The target was a T9SS type A sorting domain-containing protein from an unclassified Flavobacterium.

Target sequence: MVPNPVQTTLSLFLSKAEPKQMIIYNASGQIVFKGDYQNSIDVSVWASGLYFIQVETNGIVLNAKFVKK

Starting binder: SEARRRRKLPPAFALINSGGQYNYALFESDEPATREEYEEALRELRELARNHPEARDVIMEAIREVEEALREVEEEEAQ

A model of the two together, with the target as the first chain:
């Protein structure tokens, strides 16, 4: 029996920030999400690997990286 | 100005939930966070750990990382 695919959700917590736009890209530099900020994104169908998040706020850019398993 | 100074943005973070197993990522800005911003972030992360028991262990890992960063800032201020 093959295990079912794992569902994966990315949840963002930006206290007292006013987030406007966000971009997420994979390790190859390809954009996998670009648009208005969302505090929750279903990333289940994304390939396993390293991802980079950019969130634009009040003139400040916040960056993070995460691994999708 | 003064409102901005009193309400500096804390570090932000992300939780990644893979079928009930959690991981985290901390956000960084182009400017280093101040000591006050780290202290505010710790206060907020501790509250979040209380409100999300299902992710408490992972949030505690993020707390430890922010605490280590705060110690480095305090050591730099003492030099």
């Amino acid at each position: 029996m093959v295990p079912n695919p794992v569902q994966t959700t990315l949840s963002l917590f930006l206290s007292k920030a006013e987030p406007k736009q966000m971009i997420i890209y994979n390790a190859s530099g390809q954009i996998v999400f670009k648009g208005d900020y969302q505090n929750s994104i279903d990333v289940s169908v994304w390939a396993s690997g390293l991802y980079f998040i950019q969130v634009e706020t009040n003139g400040i850019v916040l960056n993070a990286k995460f691994v999708k398993k | 100005s003064e409102a901005r100074r009193r309400r500096k943005l804390p570090p932000a973070f992300a939780l990644i939930n893979s079928g009930g197993q959690y991981n985290y990522a901390l956000f960084e800005s182009d400017e280093p966070a101040t000591r006050e911003e780290y202290e505010e972030a710790l206060r907020e992360l501790r509250e979040l750990a209380r409100n999300h028991p299902e992710a408490r262990d992972v949030i505690m890992e993020a707390i430890r990382e922010v605490e280590e960063a705060l110690r480095e800032v305090e050591e730099e201020e003492a030099q």

All structures and outcomes here were computed, and none was measured.

The first variant made A12V, F13W and D30E in the starting binder. A12 had rested against target L14, binder F13 had paired backbones and packed with target F13, and D30 had grazed target V61. Predicted binding was much weaker, so the start remained the running best. No reliable pose emerged; larger side chains may have crowded the binder's first strand.

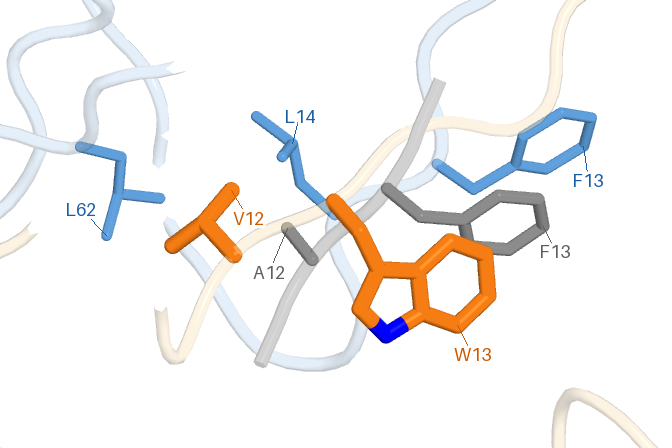
F13W and A12V overlaid on the earlier pose near target F13, L14 and L62, with old side chains gray, new ones orange and target residues blue. Each close-up shows one of several predicted models, with close polar atoms joined by dashes; the text goes by what most predictions agree on, which may be fewer bonds.

Next came A12Q, L15M and L48Y. A12 had touched target L14, both leucines had packed against target F13, and L15 had paired backbones with target S11. Computed binding went down. Those contacts survived, and Q12 added a hydrogen bond to the target S15 backbone, so the contacts did not explain the drop.

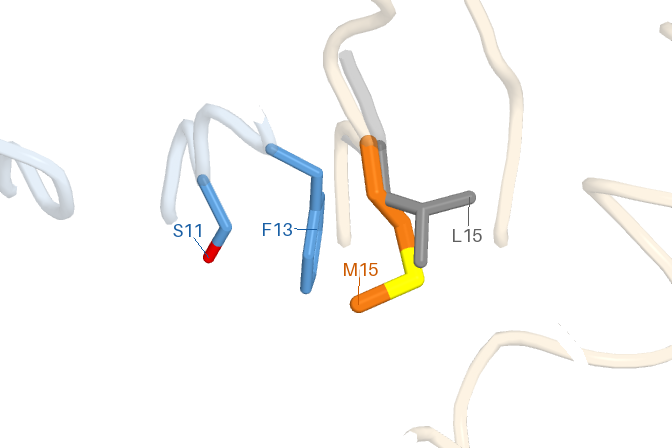
L15M beside target S11 and F13.

E2P changed a loop residue without steady contacts, while F27L and E28Y changed the second strand. F27 had occupied a mostly hydrophobic patch of target L12, I53, V55, L62, N63 and A64, and E28 had paired backbones with target N63. This variant was a far poorer predicted binder. It could not be placed reliably, and no single mutation could be blamed.

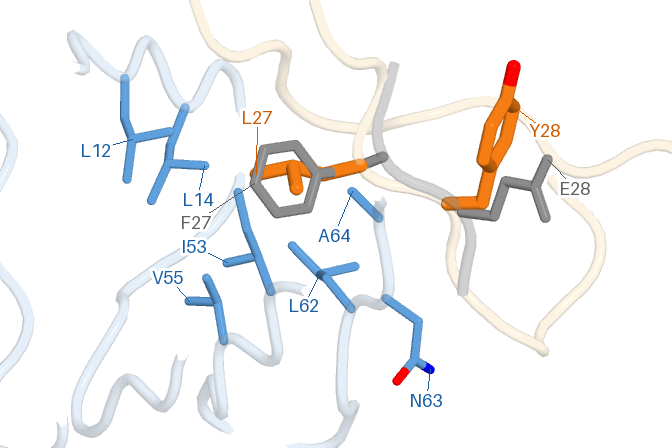
F27L and E28Y with target L12, I53, V55 and L62 to A64.

L9G, S18L and E39R followed. L9 had touched target A17, S18 had hydrogen-bonded to target T8, and E39 had no steady partner. Predicted binding was weaker. L18 reached target T8, L10, F66 and K68, but the binder shifted and lost its backbone pairing with target S11 and F13. New contacts with target S15 and K16 apparently did not make up for this.

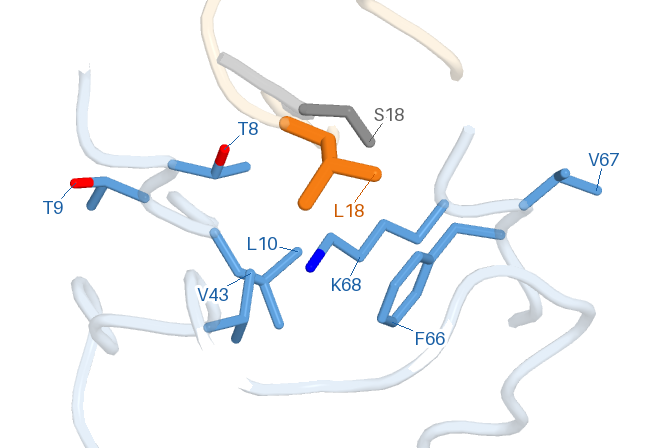
S18L near target T8, L10, F66 and K68, with the old binder overlaid on the new pose.

Another variant combined N17Q, A25E and F27L. N17 had paired backbones with target T9, A25 had skimmed target A64, K65 and F66, and F27 had filled the hydrophobic patch. Computed binding fell sharply, leaving no dependable pose. One possible cause was a charged glutamate in the tight space at position 25.

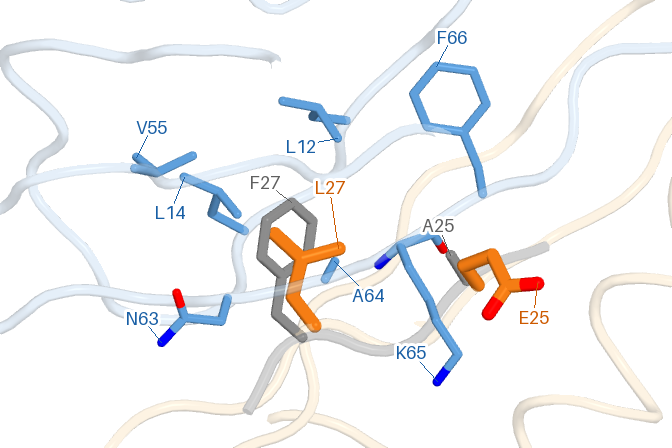
F27L and A25E with target L12, V55, A64, K65 and F66.

I16A and E28Y were tested together. I16 had packed against target L10 and F66, and the E28 backbone had bonded to target N63. The pair was predicted to destabilize the complex greatly. The pose was uncertain, but trimming I16 plausibly removed a hydrophobic anchor, though E28Y may have contributed.

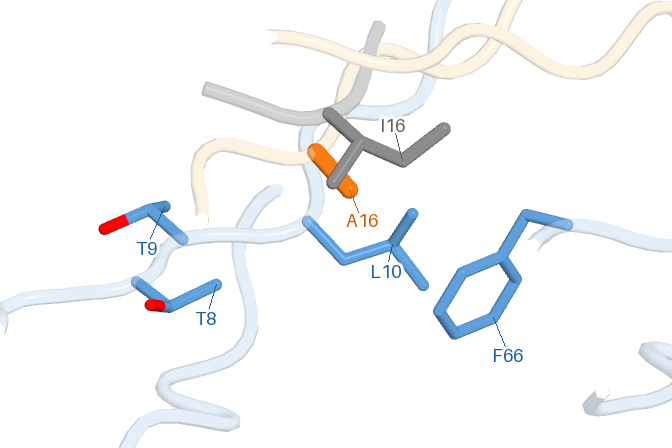
I16A facing target L10 and F66.

A14K and N17M both altered the first strand, where A14 had lightly touched target L10, S11 and L12, and N17 had paired with target T9. Predicted binding was much weaker, with no trustworthy placement. A long, charged lysine may have been hard to accommodate beside the target's leucines.

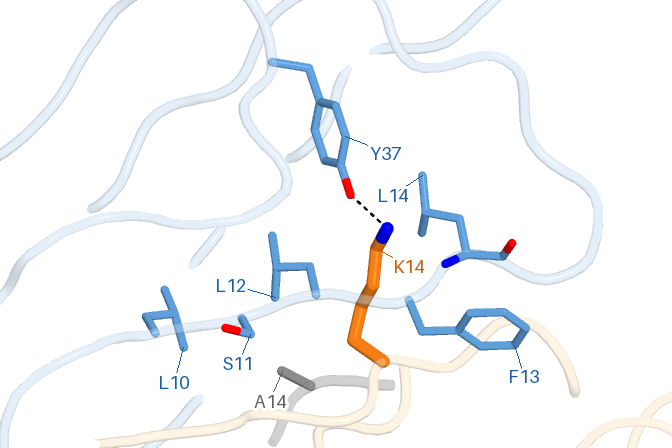
A14K near target L10, S11 and L12.

The same positions then received A14L and N17Q, replacing the alanine near target L10 to L12 and the asparagine paired with target T9. Computed binding went far down. L14 packed against target L10, L12 and F66, and Q17 kept the backbone bond. The contacts offered no explanation, although extra bulk at position 14 might have strained the fit.

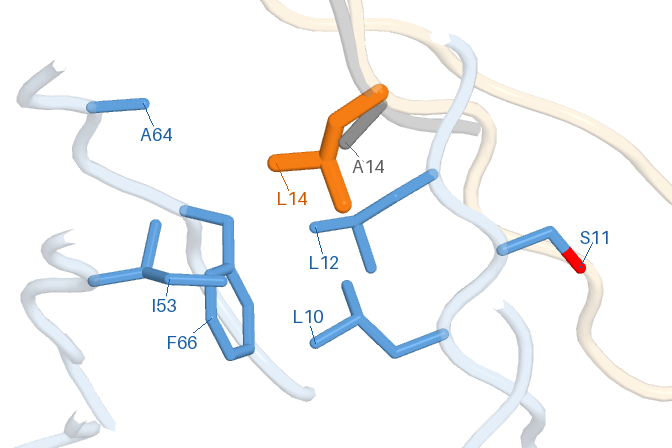
A14L among target L10, L12 and F66.

A14L also appeared with L15N and E28K. A14 had brushed target L10 to L12, L15 had paired with target S11 and leaned on target F13, and E28 had paired with target N63. The result was a much poorer predicted binder without a settled pose. Crowding at 14 and lost hydrophobic packing at 15 were both plausible causes.

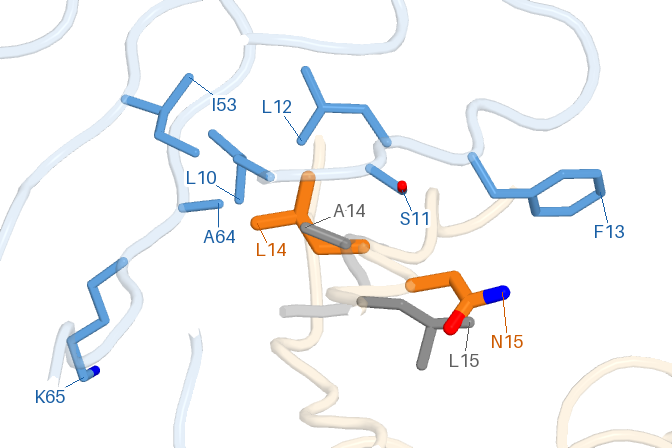
A14L and L15N alongside target L10 to F13.

F13T and E44I replaced a phenylalanine that had paired and packed with target F13 and a helix glutamate that had hydrogen-bonded to target S15. They were predicted to destabilize the complex. T13 kept the backbone bond but lost the packing, while I44 and binder E40 simply packed against target S15. Losing the aromatic contact, the hydrogen bond or both probably accounted for the decline.

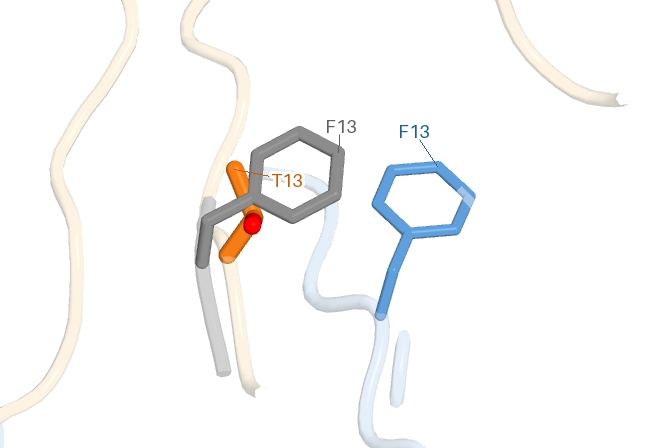
Binder F13T opposite target F13.

G19L, A25Q and E28L came next. The backbones of G19 and E28 had bonded to target Q7 and N63, respectively, and A25 had lain just within reach of target A64 to F66. Computed binding dropped steeply, and the pose was unresolved. The loop may have needed glycine's flexibility, or glutamine may have been too large for position 25.

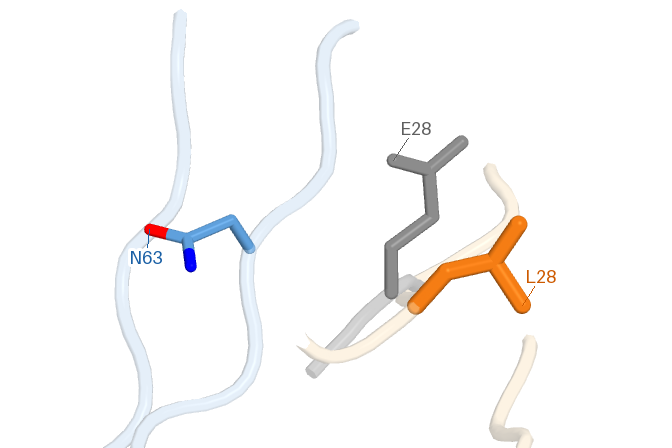
E28L overlaid on the earlier pose beside target N63.

A25L and S29E changed second-strand residues with only glancing contacts, A25 with target A64 to F66 and S29 with target I60 to L62. Predicted binding was far weaker, and no convincing complex formed. As with glutamate and glutamine, size at 25 was a suspect, but so was the new charge beside a hydrophobic stretch.

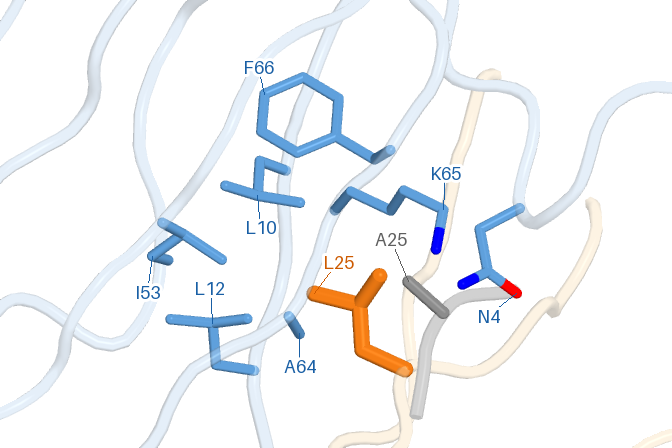
A25L near target A64, K65 and F66.

P11L was paired with F27L. P11 had made no steady contact, whereas F27 had sat in the patch around target L12, I53 and L62. Predicted binding was stronger, and this variant became the running best. L27 kept the phenylalanine's partners, L11 grazed target L62, and binder E44 added packing against target S15. Leucine may have fitted the patch better, or removing proline may have made the first strand more regular.

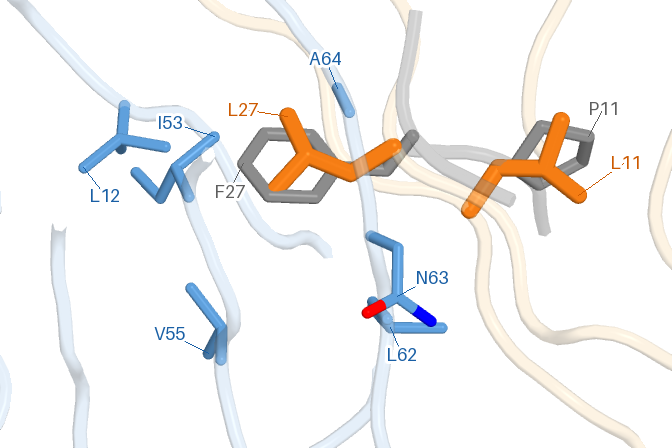
F27L and P11L with target L12, I53, V55 and L62.

On that background came L27A, E36S and E37D. L27 had filled the hydrophobic patch, and neither helix glutamate had steadily touched the target. Computed binding went down sharply. A27 barely reached target L62 and lost the other partners, so the emptied patch was the likeliest cause.

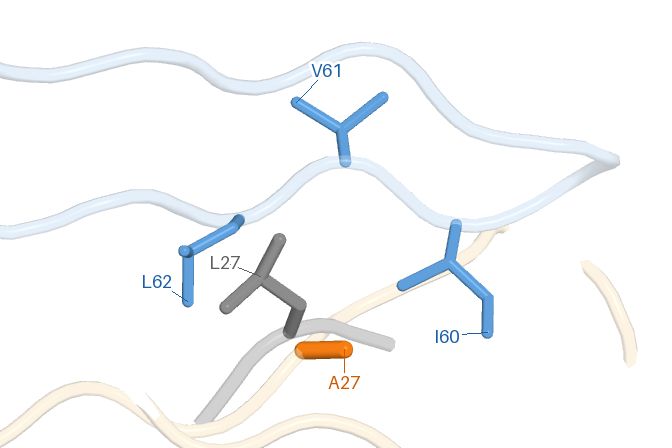
L27A near target I60, V61 and L62, with the old binder overlaid on the new pose.

A12G, S18A and S29L were then introduced. A12 had packed against target L14, S18 had hydrogen-bonded to target T8, and S29 had skimmed target I60 to L62. The mutations were predicted to stabilize the complex and joined the running best. A18 packed against target T8 and L29 against target I60, while G12 made only light contacts. Binder L11 now paired backbones with target S15 and packed against target L62, although L27 lost target V55 and N63. Longer strand pairing and new nonpolar contacts probably outweighed that loss.

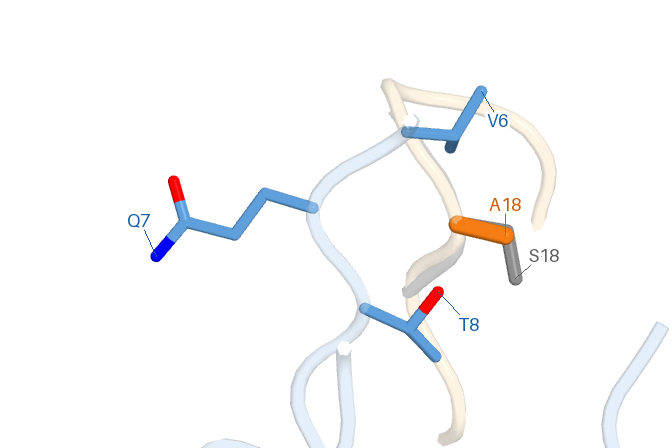
S18A beside target V6, Q7 and T8.

F13W, L15H and N17S changed residues whose backbones had paired with target F13, S11 and T9, respectively; the first two had also packed around target F13. This was a far poorer predicted binder than the running best. No clear pose was found, but bulkier tryptophan and more polar histidine may have disrupted the packing around the target's ring.

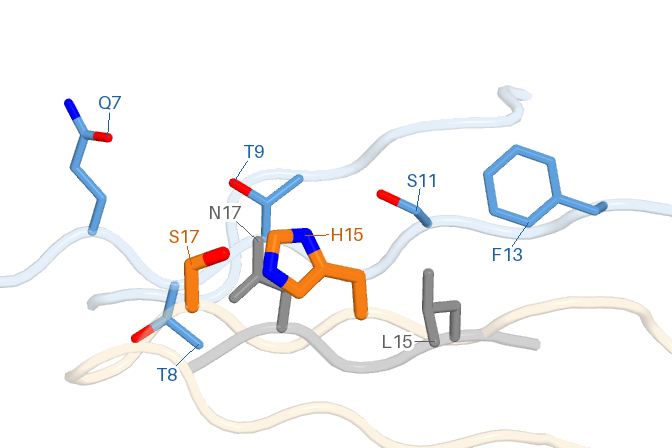
L15H and N17S along target T9, S11 and F13.

I16D and L29S replaced the isoleucine against target L10 and F66 and the leucine against target I60. Predicted binding was much weaker, and the binder could not be positioned with confidence. Serine at 29 had allowed a pose earlier, so placing a charge against the hydrophobic partners of position 16 was probably the larger problem.

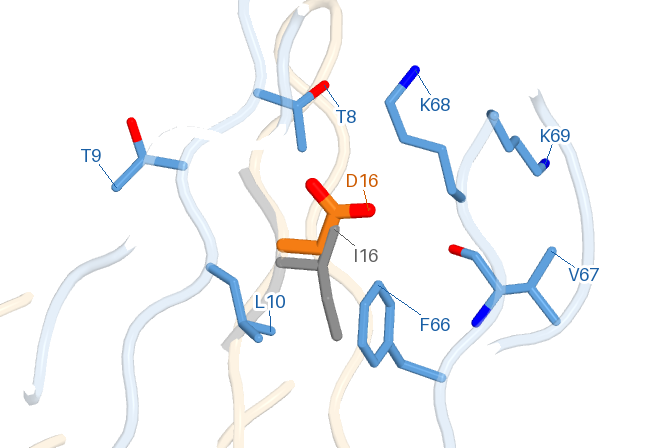
I16D facing target L10 and F66.

The overall best carried P11L, A12G, S18A, F27L and S29L, and was a far better predicted binder than the start.

Final binder: SEARRRRKLPLGFALINAGGQYNYALLELDEPATREEYEEALRELRELARNHPEARDVIMEAIREVEEALREVEEEEAQ

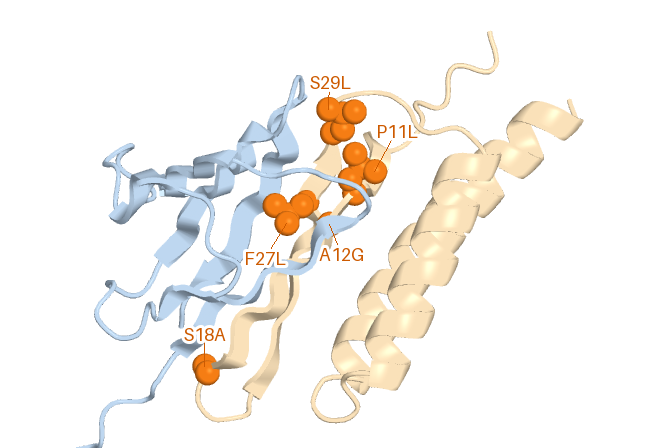
The final complex, with the target pale blue, the binder pale orange and side chains that differ from the start as orange spheres.

The predictions favored a binder that paired its backbone along the target, with binder positions 11, 13, 15, 17 and 19 meeting target S15, F13, S11, T9 and Q7, and position 28 meeting target N63. Hydrophobic side chains supported this pairing: I16 against target L10 and F66, leucine at 27 against target L12, I53, L62 and A64, and binder F13, L15 and L48, joined by H52, around target F13. On the helix, E44 hydrogen-bonded to target S15 and E40 formed a salt bridge with target K16.

Leucines at 11 and 29 and small residues at 12 and 18 were also favored. The predictions argued against enlarging binder A14 or A25, shrinking 16 or 27 to alanine, and putting polar side chains at 15 or 16. Because every variant combined mutations, these preferences for individual positions remained inferences.